Edits to a minibinder against an MTH1187 family thiamine-binding protein

A histidine projecting from a helix, beside an exposed β-strand, marked the site on the target, an MTH1187 family thiamine-binding protein from Methanosarcinales.

Target sequence: MANNIITAEIQIAVLGEDNDSLSGYISSAVKALEKMNIQYQVTPMGTAIQADSIDKILDACKTAHQAILDLGVNRILTNITIDHRIKGSKEMNDKVQSVLSKL

Starting binder, 91 residues: HRNRPIFLQIRLRLVDGKLLPNIRIESDAGGAVSEEFADFRREMKSRFRYLRSDLRDGKRLTLSFREPITEDELDAFLRALRRFIDALERD

Co-folded model of the target and the binder:
């Protein structure tokens, strides 16, 4: 059975706050992702996230967003981009032909 | 029958304690998913009064909330989105 690999990027900006506070906000979001045992990587453009279901991706993004809200910020912009590859049925002939062509 | 990527972009902005979402959903499957996209658009327009929507080529759907929504409304939207994604995965 093939596992779906879903990748996402979450970018969170806190508006109307001191720039010195930005790393604290991002650290709180990353700590929340760590507790979920989700695969993530912090980059200069945002935080990349990988999981095997859309539910996990959406839950992770909401959790990271909420972790920053819980710090009492007034204005937040969260941008989430998800590359969801949906594996539909391949026709059986296509799979059989692939195997047969290698014999 | 479908082995097509779905591109999904969700922008959430906090306005006066409420969320203002903008969502883009796109597939390169063309006609294979156009009915599902049209059905989802129709469902979203019926459930959210201040929703502007645009569906192009049966596979590029933009949903823009013109008024902020609550956390409960976001949860309802996310549940509907999950069902839509699940429908696209079934053969």
């Amino acid at each position: 059975m093939a596992n779906n690999i879903i990748t996402a990027e979450i970018q969170i900006a806190v508006l109307g706050e001191d720039n010195d506070s930005l790393s604290g906000y991002i650290s709180s979001a990353v700590k929340a992702l760590e507790k979920m045992n989700i695969q993530y990587q912090v980059t200069p453009m945002g935080t990349a996230i990988q999981a095997d279901s859309i539910d996990k991706i959406l839950d992770a993004c909401k959790t990271a967003h909420q972790a920053i809200l819980d710090l009492g910020v007034n204005r937040i912009l969260t941008n989430i981009t998800i590359d969801h590859r949906i594996k539909g049925s391949k026709e059986m002939n296509d799979k059989v032909q692939s195997v047969l062509s290698k014999l | 029958h479908r082995n097509r990527p779905i591109f999904l972009q969700i922008r959430l902005r906090l306005v006066d304690g409420k969320l203002l979402p903008n969502i883009r959903i796109e597939s390169d499957a063309g006609g294979a998913v156009s009915e599902e996209f049209a059905d989802f658009r129709r469902e979203m327009k019926s459930r959210f009064r201040y929703l502007r929507s645009d569906l192009r080529d049966g596979k590029r759907l933009t949903l823009s909330f013109r008024e902020p929504i609550t956390e409960d409304e976001l949860d309802a939207f996310l549940r509907a989105l999950r069902r839509f994604i699940d429908a696209l995965e079934r053969d």

That histidine, target H65, lay against binder L12. The binder's first strand paired with the target backbone from I76 to H84, while its second helix faced target I54, D55, L58, D59 and K62. All structures were computed, and each effect came from comparing predicted interfaces, not from measurement.

1. The first candidate was R13N+E71A. Binder R13, on the strand, had rested on target L77, and helix residue E71 had grazed target K62, Q66 and L69. With these edits, the predicted hold on the target loosened, and the starting design remained the current lead. No reliable pose emerged, so contacts could not explain the loss.

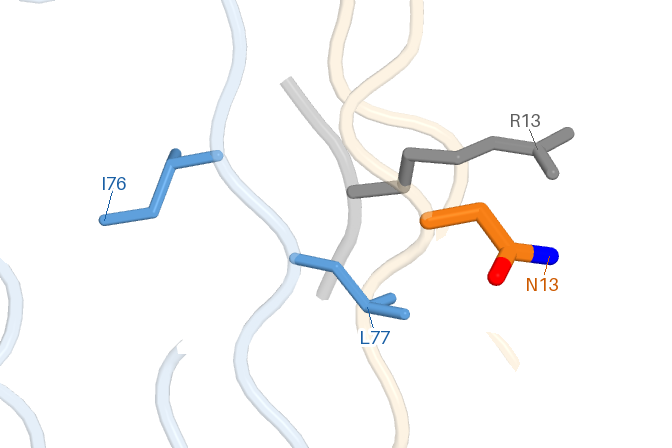
R13N laid onto the earlier pose, with the old side chain gray, the new one orange and target I76 and L77 blue. Each close-up shows one of several predicted models, with close polar atoms joined by dashes; only those that persist from model to model count as bonds in the text.

2. In N3D+L14S+D86R, loop residue N3 had brushed target I86, strand residue L14 had lain against target L69 and I76, and helix residue D86 had lacked a steady partner. The modeled complex suggested much tighter binding, and this became the current lead. D3 met target K87, S14 hydrogen-bonded to target H65, and R86 formed a salt bridge with target D55. Replacing a negative charge with a positive one near that aspartate plausibly helped, though the edits were not separated here.

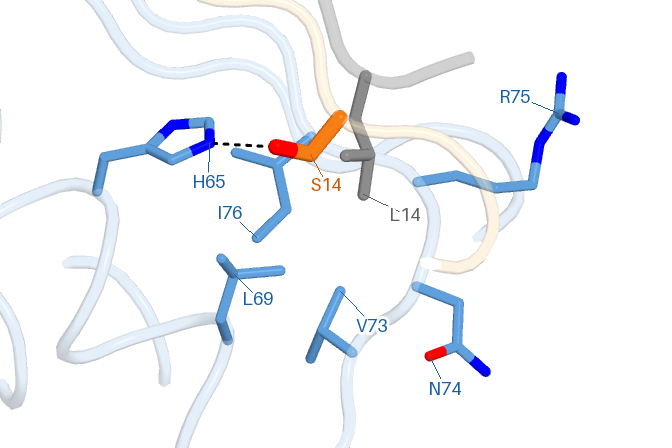
L14S with target H65, L69 and I76 among its neighbors.

3. S14A+I85V altered the serine bonded to target H65 and a helix isoleucine lying on target I54 and H84. The pair was predicted to hurt binding greatly and was dropped. A14 touched target L69 but could not hydrogen-bond to the histidine, while V85 kept its partners with a smaller side chain. Either the missing bond or thinner hydrophobic packing could have contributed.

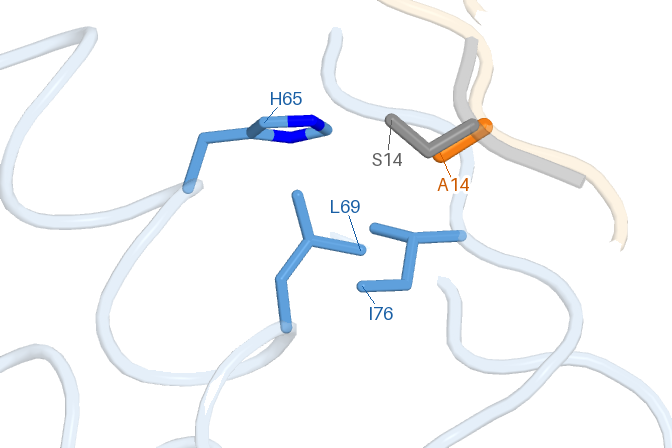
S14A with target H65, L69 and I76.

4. D3N restored the original loop residue where aspartate had contacted target K87. With this edit, the computed hold was essentially unchanged, and the current lead kept D3. N3 only skimmed target I86 and K87, suggesting that the gain in candidate 2 came mainly from L14S, D86R or both.

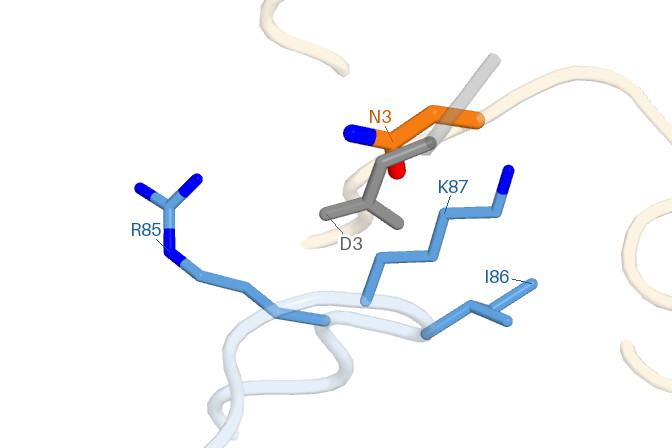
D3N with target R85, I86 and K87.

5. D3E lengthened the same acidic side chain beside target K87. The modeled complex indicated binding similar to the current lead's, and the edit was not kept. E3 formed a salt bridge with target R85, which lost its contact with binder F7. A charge pair on a probably exposed loop may have been worth little.

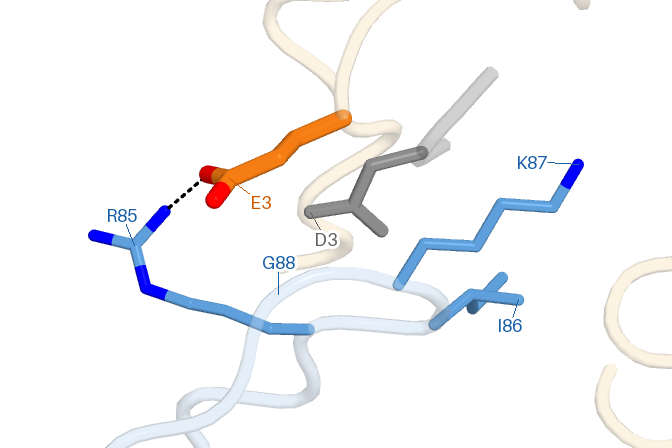
D3E with target R85, I86, K87 and G88.

6. S14V replaced the hydroxyl-bearing partner of target H65 with a branched nonpolar residue. It made little predicted difference to binding, so serine stayed. V14 retained the backbone bond to target I76 and nestled against target L69 and I76. Packing apparently made up for the side-chain hydrogen bond, which was therefore not essential.

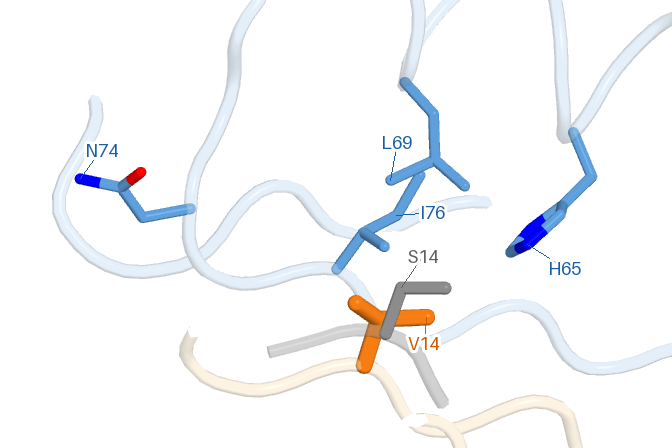
S14V with target H65, L69, N74 and I76.

7. R82Y changed a helix arginine that had lain across target D55 and L58 and formed a salt bridge with target D59. With tyrosine, the predicted hold loosened sharply, and the edit was discarded. Y82 touched only target D55, and binder R86 lost its own bridge to that residue. A rigid, uncharged ring probably fitted this acidic patch poorly and disturbed its neighbor.

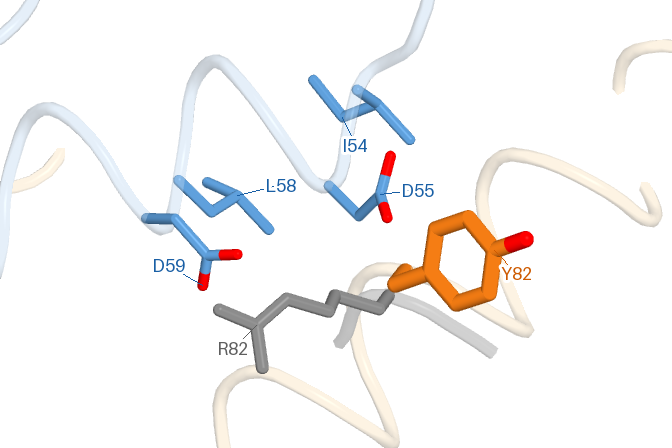
R82Y with target I54, D55, L58 and D59.

8. P5T+R82K changed a strand proline resting on target R85 and the arginine paired with target D59. Modeling suggested tighter binding than in the current lead, and both edits were carried forward. T5 and K82 preserved their predecessors' contacts, while binder R4 gained packing and a backbone hydrogen bond with target I86. Removing proline, which suits strands poorly, may have extended the pairing, although neither edit was tested alone.

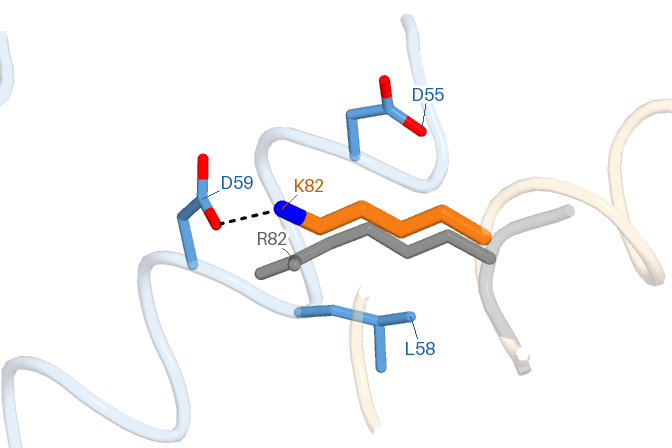
R82K with target D55, L58 and D59.

9. S14V+L74K involved the serine contacting target H65 and L69 and a helix leucine lying against target K62. The combination was predicted neither to help nor to hurt appreciably, and was not adopted. V14 again met target L69 and I76, whereas K74 scarcely reached target K62 and Q66. Binder E71 lost its bridge to target K62, perhaps offset by new packing of binder L78 against target L58.

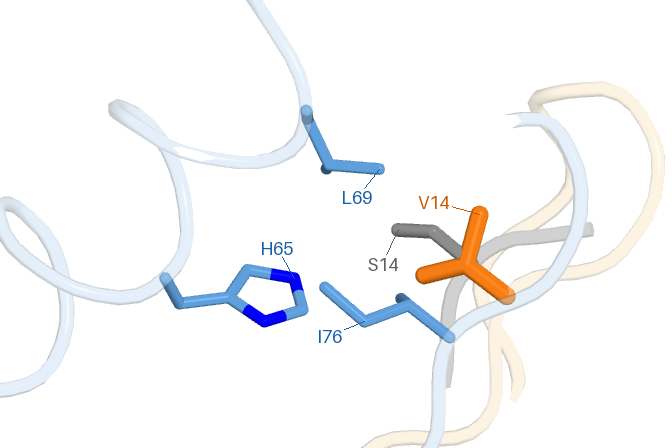
S14V with target H65, L69 and I76.

10. In D3P+L8E+I10L, D3 had no stable contact in the current lead, while L8 and I10 had engaged target I82 and I80, respectively, through both backbone and side chain. With these edits, the computed hold weakened greatly, and none was kept. The binder could not be placed with confidence. A charge in the hydrophobic middle of the paired strands was a likely cause, but the other edits could not be excluded.

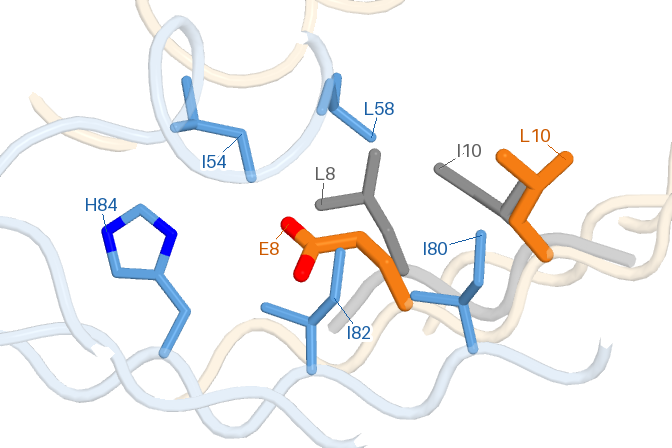
I10L and L8E with target I54, L58, I80, I82 and H84.

11. V15A+K82Q changed a strand valine at the fringe of target N74 and R75 and the lysine bridged to target D59. The modeled complex showed about the same binding, and the current lead stood. A15 remained peripheral, and Q82 lost the bridge but still lay along target D55 and L58. A long, flexible side chain thus seemed more important than charge at binder position 82.

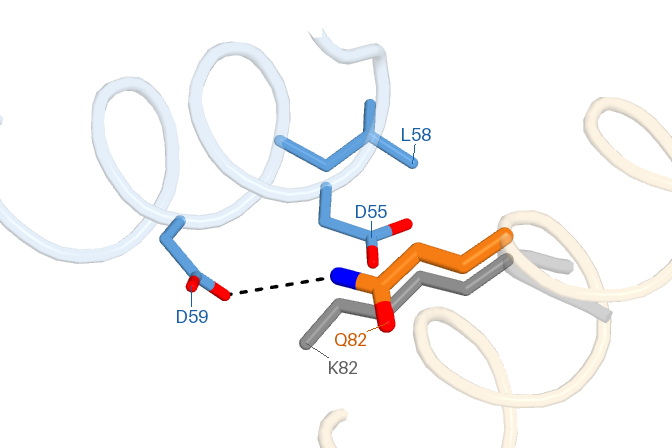
K82Q with target D55, L58 and D59.

12. D16E+R86Q altered a loop aspartate whose backbone bonded to target N74 and the arginine paired with target D55. It hurt predicted binding and was set aside. E16 kept the backbone bond, but Q86 merely grazed target I54. Losing the arginine's salt bridge was the likelier cause, even though binder K82 now paired with target D55.

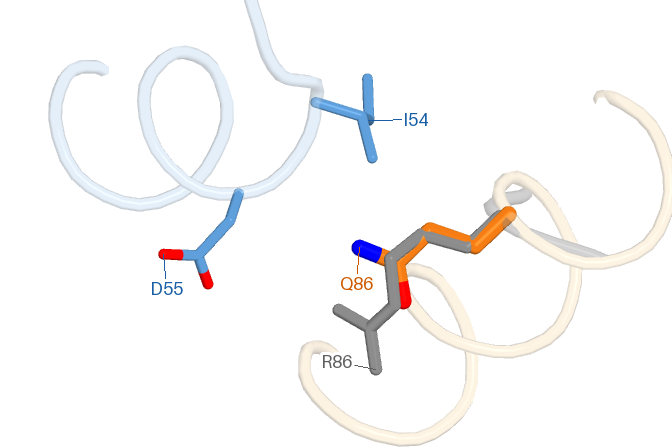
R86Q with target I54 and D55.

13. S14Q lengthened the polar residue that had bonded to target H65 and touched target L69. With glutamine, the predicted hold tightened, giving a new current lead. Q14 kept the same contacts, while binder R13 and V15 settled against target L77 and R75, respectively. Glutamine may have combined the hydrogen bond with more packing surface, seating this end of the strand better.

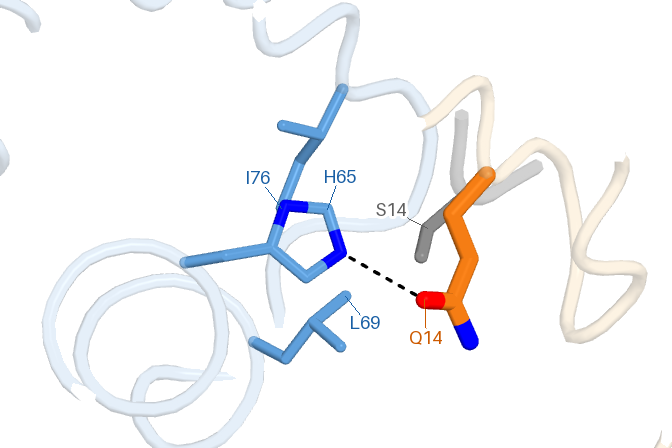
S14Q with target H65, L69 and I76.

14. E71P replaced a helix glutamate in light contact with target K62 and Q66. The model suggested no real change in binding versus the current lead, which was retained. P71 had no lasting target contact, and binder R13 and V15 lost their packing, so those contacts alone probably did not explain the preceding gain.

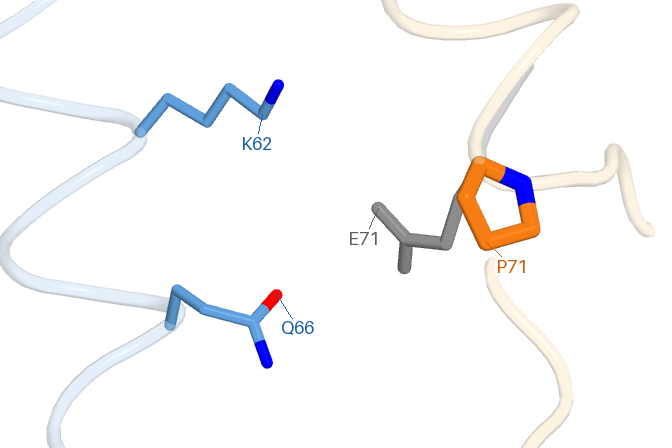
E71P with target K62 and Q66.

15. In R11L+E89I, strand residue R11 had touched target L77 and hydrogen-bonded to target N79, while helix residue E89 had bonded to target H84 and touched target I86. The pair was predicted to harm binding severely and was rejected. L11 kept only the packing, I89 moved to target I54, and the pose shifted: binder R4 and I6 now paired with target H84 and I82 instead of I86 and H84. The lost polar contacts may have helped hold the strand in register.

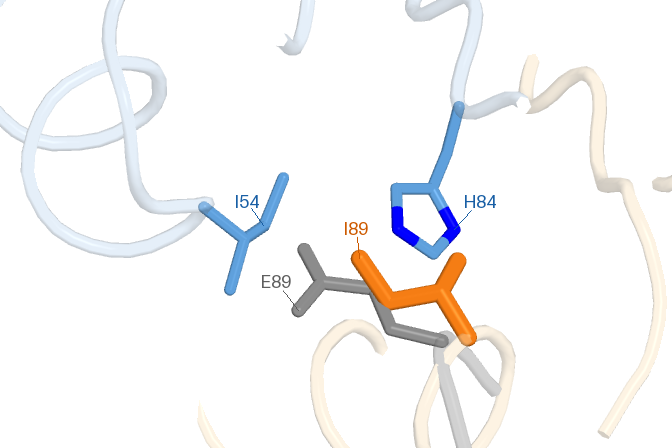
E89I with target I54 and H84, the old binder laid onto the new pose.

16. E71D shortened the glutamate that had brushed target K62 and Q66. With aspartate, the modeled hold stayed about the same, and the edit was not taken up. D71 gained a salt bridge with target K62, whose benefit at the interface edge may have been offset by the cost of shedding water.

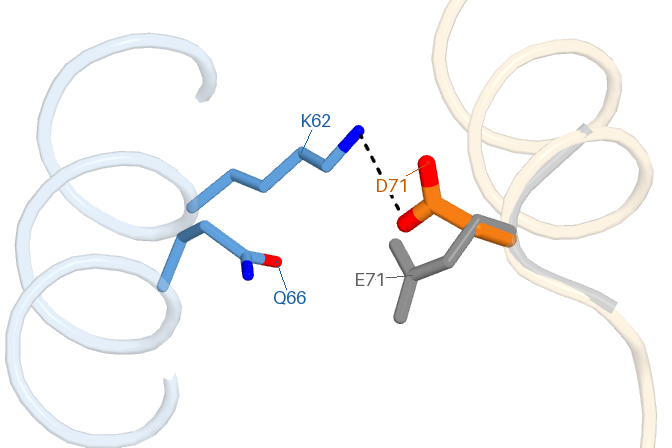
E71D with target K62 and Q66.

The best design overall was candidate 13, carrying N3D+P5T+L14Q+R82K+D86R relative to the start. Its interface was modeled with confidence, and its predicted binding was far better than the starting design's.

Final binder: HRDRTIFLQIRLRQVDGKLLPNIRIESDAGGAVSEEFADFRREMKSRFRYLRSDLRDGKRLTLSFREPITEDELDAFLRALKRFIRALERD

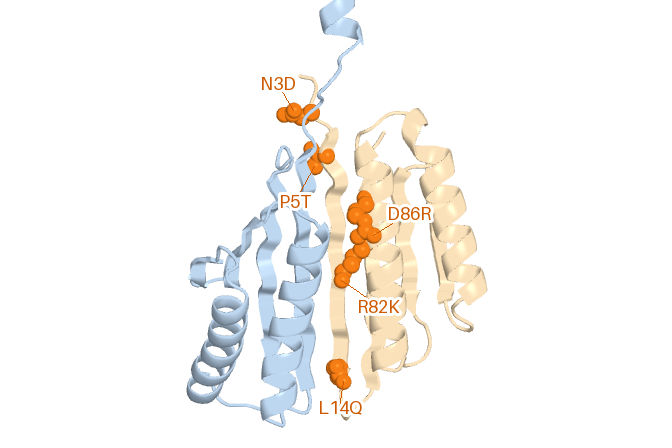
The final complex, with the target pale blue, the binder pale orange and side chains that differ from the start as orange spheres.

Overall, the predictions favored a binder strand paired in register with target N74 through I86, with hydrophobic side chains at binder positions 6, 8, 10 and 12. At binder position 14, facing target H65 and L69, glutamine did best, ahead of serine and valine. On the binder helix, they favored a long, flexible residue at 82 and, judging from combined edits, isoleucine at 85 against target I54 and arginine at 86 opposite target D55. Binder position 3 was tolerant, as was 71 in single edits, and new salt bridges there brought no clear gain.

The clearest feature to avoid was tyrosine at binder position 82. Less certainly, because other edits accompanied them, the predictions disfavored a charge at 8, proline at 5, and hydrophobic replacements for binder R11 and E89, the polar partners of target N79 and H84.